# Designing a nanobody against the Campylobacter bS18 alanine acetyltransferase

A surface that mixes nonpolar side chains with charged groups and exposed backbone poses a chemical problem: a binder must cover the greasy parts without leaving buried polar groups unpaired. Here that surface belongs to the [ribosomal protein bS18]-alanine N-acetyltransferase of Campylobacter, and the binder is a nanobody (VHH).

Target sequence: MLNLQQANLSDISELCELENSVFDEFNFPLSKANFRYHIQKNYLIKAVYDEQIWGYILVLIKFKVPRIYSLAVSNKARGKGVGKALIQKVCDDFVRLRLEVRADNQNAISLYEKFGFKTQKIIKNYYPDSCDALEMTKAQDAF

Starting nanobody: DVQLVESGGGLVQPGGSLRLSCAASESIFRLSVMAWYRQGPGEQRELVAVIYITGTPQYADSVKGRFTISRDNAKNMVYLLMSNLRPEDTAVYYCNRLNGTPWGQGTQVTVSS

In silico complex, binder last:
Amino acid sequence: MLNLQQANLSDISELCELENSVFDEFNFPLSKANFRYHIQKNYLIKAVYDEQIWGYILVLIKFKVPRIYSLAVSNKARGKGVGKALIQKVCDDFVRLRLEVRADNQNAISLYEKFGFKTQKIIKNYYPDSCDALEMTKAQDAF
Amino acid sequence: DVQLVESGGGLVQPGGSLRLSCAASESIFRLSVMAWYRQGPGEQRELVAVIYITGTPQYADSVKGRFTISRDNAKNMVYLLMSNLRPEDTAVYYCNRLNGTPWGQGTQVTVSS
Repeated sequence: MLNLQQANLSDISELCELENSVFDEFNFPLSKANFRYHIQKNYLIKAVYDEQIWGYILVLIKFKVPRIYSLAVSNKARGKGVGKALIQKVCDDFVRLRLEVRADNQNAISLYEKFGFKTQKIIKNYYPDSCDALEMTKAQDAF
Repeated sequence: DVQLVESGGGLVQPGGSLRLSCAASESIFRLSVMAWYRQGPGEQRELVAVIYITGTPQYADSVKGRFTISRDNAKNMVYLLMSNLRPEDTAVYYCNRLNGTPWGQGTQVTVSS
């Protein structure tokens, strides 16, 4: 069964292995030092299945509107709803959210739209390979 | 293992004020949306106030303008300041993570003349 848990410092090496397996240089992959900082100072949830980390989501909470900064799902976990579960958890925990996503990542855009995120603007040439980013936002009410 | 302890309830006259406190274990409190619920006589437990990780509050319509939820992340505490209390606010008040289990014992608030 998939279990969503707060990440801890003992997870850093496994998180980095996942990070490097999913992201190339054009996606700003996180370092061990970055994971250490974010585990301690931000919101980082791991998705665990069979005692292995199959994904994580990182939200930067020091901004006026919290920012989904990174979402990674292991290739072995594709089609098993891990990304959806991580996004749902974050949507449950924050009243407002924003993110940037590559304009050429139609699967991620479609997934965020299903959760009620809406494109607010396009940021030209945002990524190192000159791909545009979409800035998307969502707000919700607990009542 | 005691993870949620509510306190600060009591008997108060209509129009009065009370401040409820909730001491939570770090495992419950850290990175959690915290909430106050209440359960009146013969009623289902209902959500009263929510405080998000960032400190943003939200309230049920029945308590807006009268109740204030707050949190102290350094002490793992959640508070509910209740003012202008009415007899219909009489209930056992519980704190928890939003949609969390298990429950503490709660704290009784009775508003009666």

All structures and binding changes here are computed predictions, not experimental observations. Residues are numbered sequentially along each chain, without an antibody numbering scheme. Every substitution is in the binder, and each trial is compared with the reference, meaning the best design so far.

1. What does p.Tyr52Trp do in CDR2, where the starting tyrosine lies against target Asp93, Phe94 and Val95? It is predicted to strengthen binding, and this design becomes the reference. Tryptophan keeps those partners and also reaches target Gln140 and Ala142. Its larger ring probably helps by bridging both stretches of the target, even though binder Arg30 loses a backbone hydrogen bond to target Gln6.

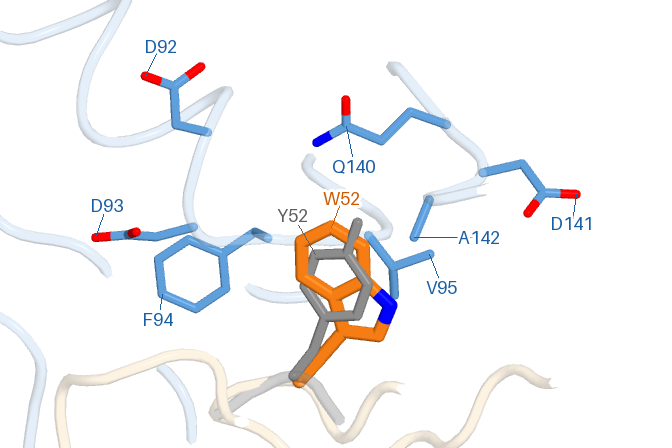
The p.Tyr52Trp site, with the old side chain gray, the new one orange, and target residues including Asp93, Phe94, Val95, Gln140 and Ala142 blue. Only one of the repeated predictions is pictured each time, with dashes for its possible hydrogen bonds; some don't hold up in repeat predictions, and the text doesn't count them.

2. How does p.Ile53Lys fare, given that this CDR2 isoleucine rests on target Tyr43, Asp93 and Phe94? Predicted binding is greatly reduced, so Ile53 stays. The variant cannot be placed reliably on the target, leaving its contacts unknown. A charge may be too costly to bury beside aromatic rings, even with an aspartate nearby.

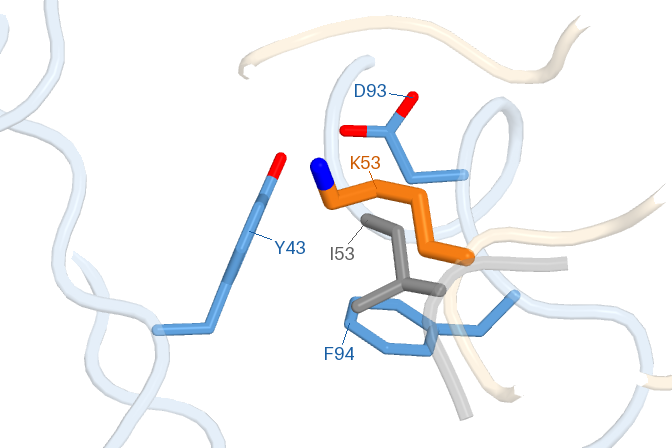
The p.Ile53Lys site with target Tyr43, Asp93 and Phe94.

3. What follows from p.Ile28Thr/p.Ser32Ile in CDR1, where Ile28 grazes target Gln6 and Ser32 has no consistent target partner? The result is a predicted gain, and both substitutions enter the reference. Thr28 rests against Gln6 and hydrogen-bonds to it, while Ile32 only brushes it. This trial alone cannot say which substitution is responsible.

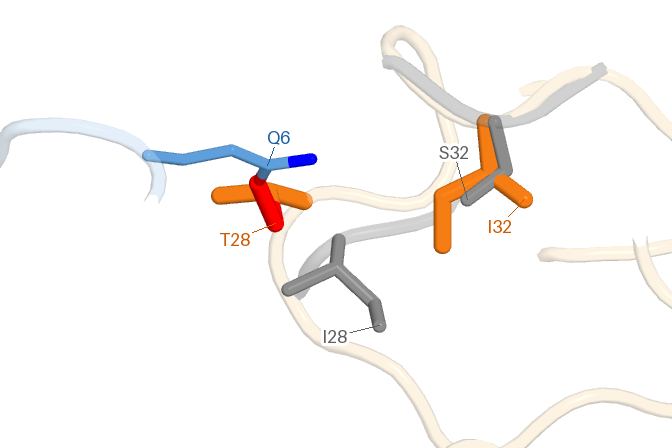
The p.Ile28Thr/p.Ser32Ile sites with target Gln6.

4. What happens when p.Trp52Tyr replaces the tryptophan that now touches target Asp93, Phe94, Val95 and Ala142? The variant is expected to be a much weaker binder, and Trp52 is kept. Tyrosine holds the contacts from Asp93 to Val95, but both it and binder Val50 lose Ala142. Together with trial 1, this suggests that tryptophan's extra reach matters.

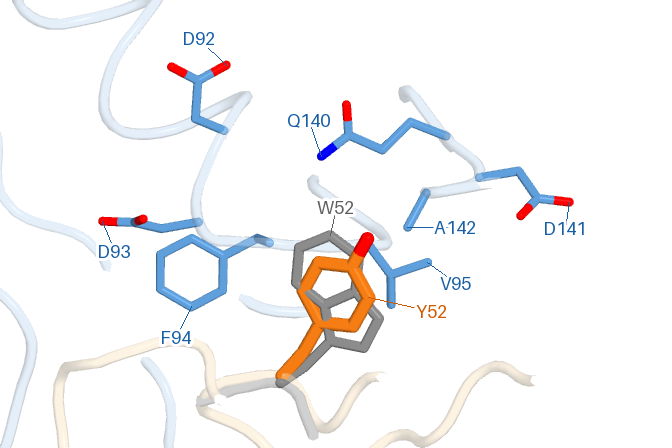
The p.Trp52Tyr site with target Asp92 to Val95 and Gln140 to Ala142.

5. Binder Thr28 touches and hydrogen-bonds to target Gln6, so what does p.Thr28Ile do? Predicted binding is essentially unchanged, and the reference retains Thr28. Isoleucine also lies against Gln6 and hydrogen-bonds to it through its own backbone. Since this variant still carries Ile32, the predicted gain in trial 3 probably comes from p.Ser32Ile, although that residue's faint contact does not explain why.

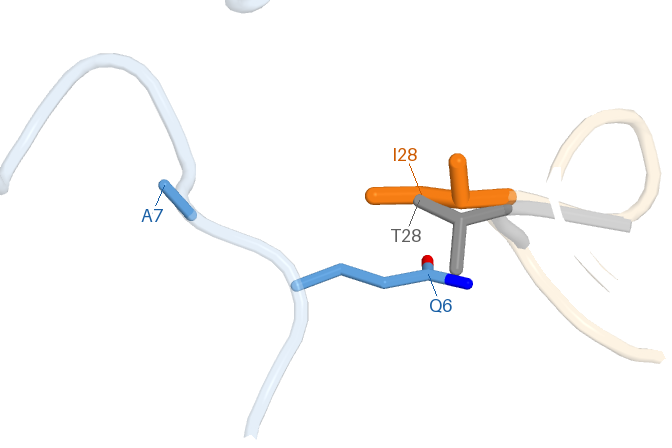
The p.Thr28Ile site with target Gln6 and Ala7.

6. What is the effect of p.Thr54Val, at a CDR2 position that leans on target Pro66? It is predicted to be helpful, and Val54 joins the reference. The contact with Pro66 persists. Valine has nearly the shape of threonine, with a methyl in place of the hydroxyl, which probably suits the nonpolar proline ring better.

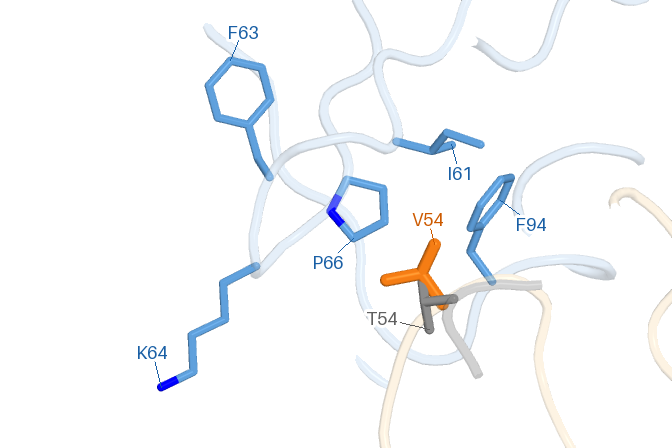
The p.Thr54Val site with target Ile61, Phe63, Lys64, Pro66 and Phe94.

7. In CDR2, Gln58 hydrogen-bonds to the backbone of target Gln140 and Ala142 and touches Asp141 and Phe143. What comes of p.Gln58Pro? A large predicted loss follows, so Gln58 remains. Proline keeps only the contact with Phe143, which binder Val50 no longer reaches. The likely cost is the missing side-chain hydrogen bonds, perhaps compounded by proline's restriction of the binder backbone.

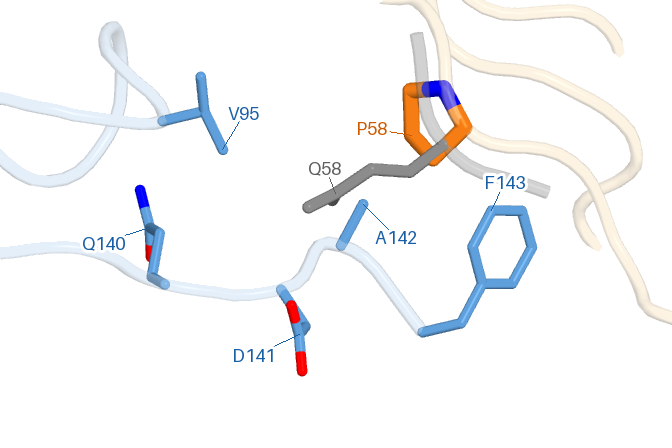
The p.Gln58Pro site with target Val95 and Gln140 to Phe143.

8. How does the design respond to p.Leu31Gly, where the CDR1 leucine sits against target Gln6 and Tyr43? The substitution is predicted to weaken binding and is not kept. Glycine only skims target Gln6, Tyr43 and Asp93. Binder Thr28 gains a backbone hydrogen bond to Gln6, but this apparently cannot replace the packing of the leucine side chain.

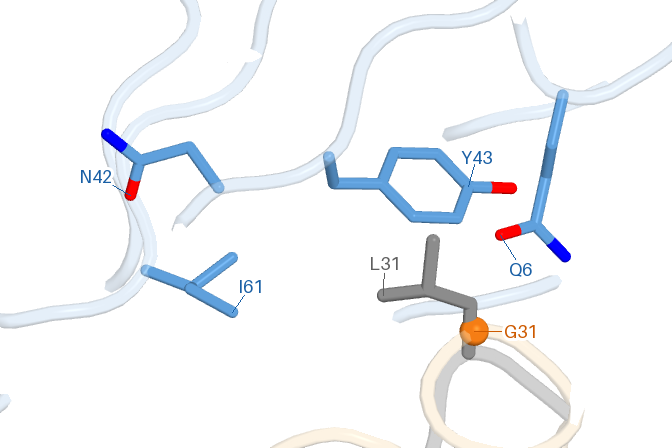
The p.Leu31Gly site with target Gln6, Asn42, Tyr43 and Ile61.

9. With Val50 of CDR2 nestled against target Ala142 and Phe143, what does p.Val50Met bring? Predicted binding is sharply reduced, and the reference stands. Methionine touches Ala142 but not Phe143, and binder Trp52 loses Ala142, although binder Thr56 picks up target Val95. The longer side chain may upset the close fit around the target's C-terminus.

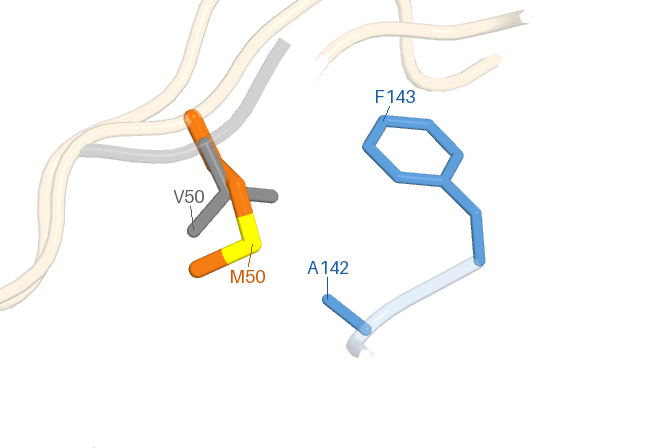
The p.Val50Met site with target Ala142 and Phe143.

10. What does p.Gly55Ser do to a CDR2 position in only marginal contact with target Val95? The variant is expected to be a weaker binder, so Gly55 stays. Serine makes fuller contact with Val95, but binder Gln58 loses its hydrogen bond to the backbone of target Gln140. Adding a side chain may shift the loop enough to spoil that neighboring interaction.

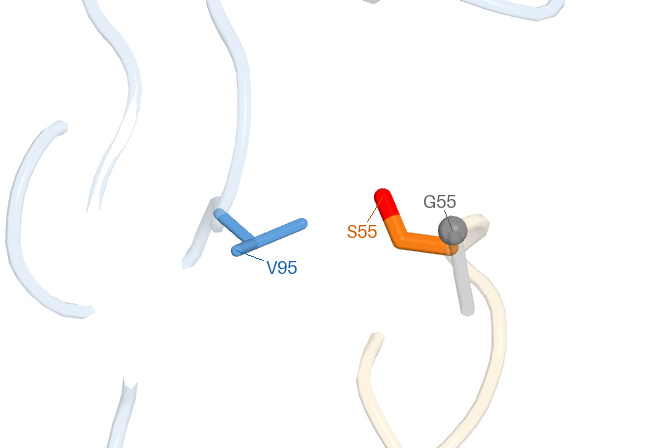
The p.Gly55Ser site with target Val95.

11. How does p.Thr28Ile/p.Val54Ser perform, when the outgoing threonine touches target Gln6 and the valine touches target Pro66? The pair is predicted to be very harmful, and neither substitution is carried forward. Ile28 still meets Gln6, Ser54 scarcely reaches Pro66, and binder Thr56 gains target Val95. Because p.Thr28Ile is predicted to be harmless in trial 5, the small, polar serine is the likelier cause, though it is not tested alone.

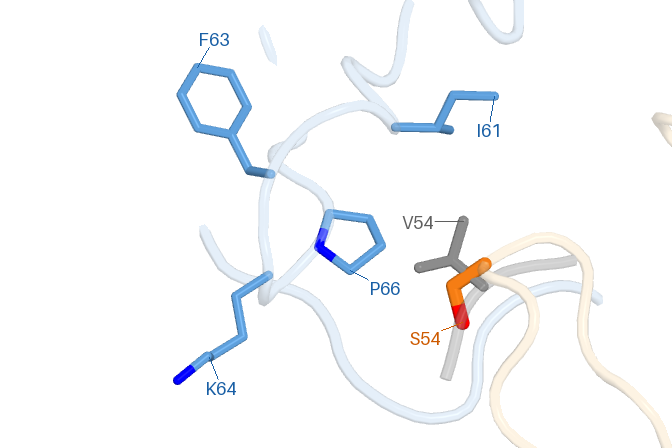
The p.Val54Ser site with target Ile61, Phe63, Lys64 and Pro66.

12. In the reference, Arg30 of CDR1 hydrogen-bonds to the backbone of target Ile39, Gln40 and Asn42 and lies along Lys41. What results from p.Arg30Phe? It is predicted to weaken binding greatly, and Arg30 is retained. Phenylalanine makes only a glancing contact with target Gln6. Arginine probably satisfies backbone carbonyls exposed at the end of a target helix, to which a phenyl ring cannot donate hydrogen bonds.

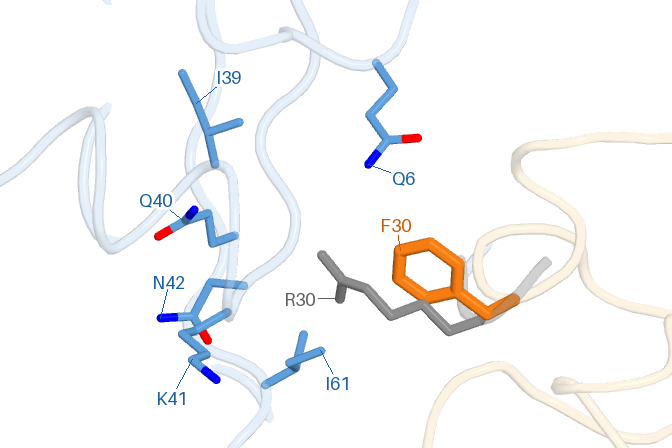
The p.Arg30Phe site with target Gln6, Ile39 to Asn42 and Ile61.

13. What about p.Ile53Leu/p.Val54Ser, where Ile53 covers target Tyr43, Asp93 and Phe94 and Val54 meets target Pro66? The predicted loss is large, leaving the reference as it is. Leucine keeps the partners of isoleucine, serine only grazes target Pro66, Phe94 and Val95, and binder Thr56 gains Val95. Poorer packing at position 54 would agree with trial 11, but leucine's different branching may also contribute.

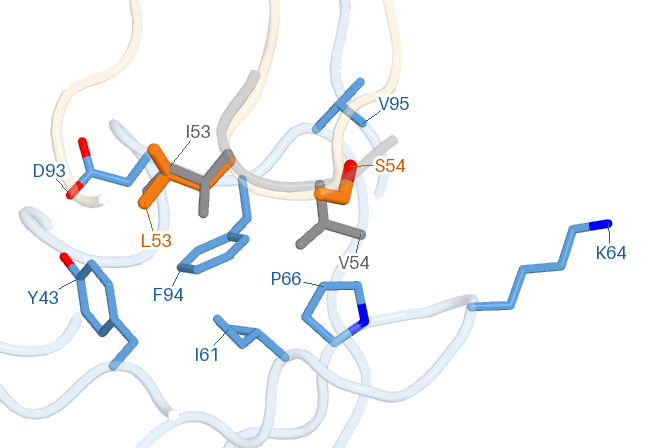
The p.Ile53Leu/p.Val54Ser sites with target residues including Tyr43, Pro66, Asp93, Phe94 and Val95.

14. How does p.Val54Tyr compare with the valine that rests on target Pro66? It is expected to give a far weaker binder, so Val54 stays. Tyrosine lies against target Ile61 and Phe94 instead of Pro66. Binder Thr56 gains target Val95, while binder Arg30 loses its hydrogen bond to the backbone of target Ile39. The ring seems too bulky for valine's place and may shift the wider interface.

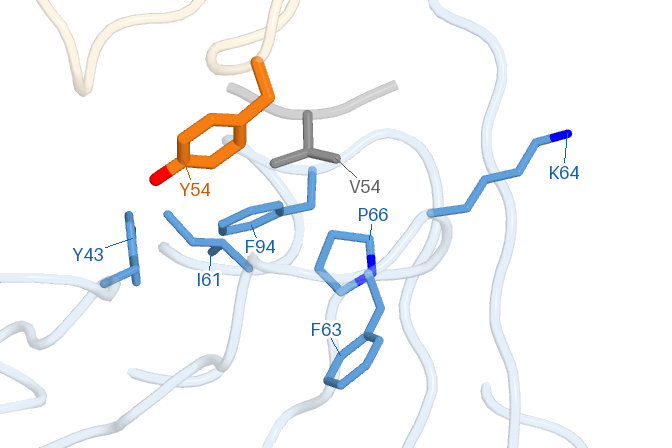
The p.Val54Tyr site with target residues including Ile61, Pro66 and Phe94.

15. What does p.Leu31Ile/p.Ile53His do, where Leu31 contacts target Gln6 and Tyr43 and Ile53 contacts target Tyr43, Asp93 and Phe94? Predicted binding is greatly reduced, and neither substitution is adopted. No dependable arrangement of the complex emerges, and the effects cannot be separated. A polar histidine may suit this aromatic patch poorly, as lysine seems to, but the altered shape at position 31 could matter too.

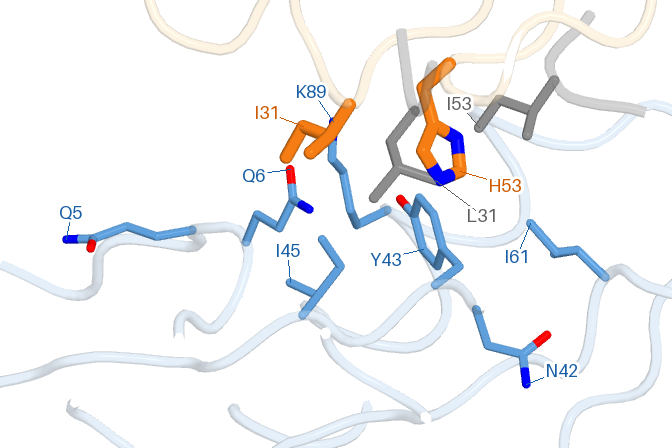
The p.Leu31Ile/p.Ile53His sites with target residues including Gln6, Asn42, Tyr43 and Ile61.

The best design overall is the reference from trial 6, carrying p.Ile28Thr/p.Ser32Ile/p.Tyr52Trp/p.Thr54Val. It is expected to be a much stronger binder than the starting nanobody, and its interface is predicted with confidence.

Final nanobody: DVQLVESGGGLVQPGGSLRLSCAASESTFRLIVMAWYRQGPGEQRELVAVIWIVGTPQYADSVKGRFTISRDNAKNMVYLLMSNLRPEDTAVYYCNRLNGTPWGQGTQVTVSS

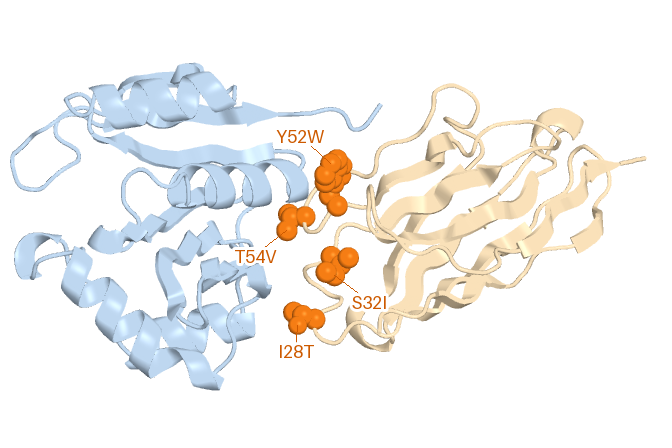
The whole final complex, with the target pale blue, the binder pale orange and the side chains that differ from the start as orange spheres.

For this target, the predictions favor a closely fitted nonpolar center flanked by hydrogen bonds to the target's backbone. At the center, binder Trp52 spans from target Phe94 and Val95 to Ala142, while aliphatic binder residues Leu31 and Ile53 cover target Tyr43. Compact valines suit binder position 54, against target Pro66, and position 50, against target Ala142 and Phe143. The binder's framework residues Leu47 and Ala60 also touch Phe143, but are untested.

On the flanks, the predictions favor long hydrogen-bond donors: binder Arg30 for the backbone of target Ile39, Gln40 and Asn42, and binder Gln58 for that of target Gln140 and Ala142. Elsewhere in the binder, they prefer glycine to serine at 55, appear to favor isoleucine at 32, and accept either threonine or isoleucine at 28. They argue against removing the donors at 30 or 58, stripping the side chain from 31, placing a positive charge at 53, adding bulk at 50 or 54 and, with less certainty, putting histidine at 53 or serine at 54.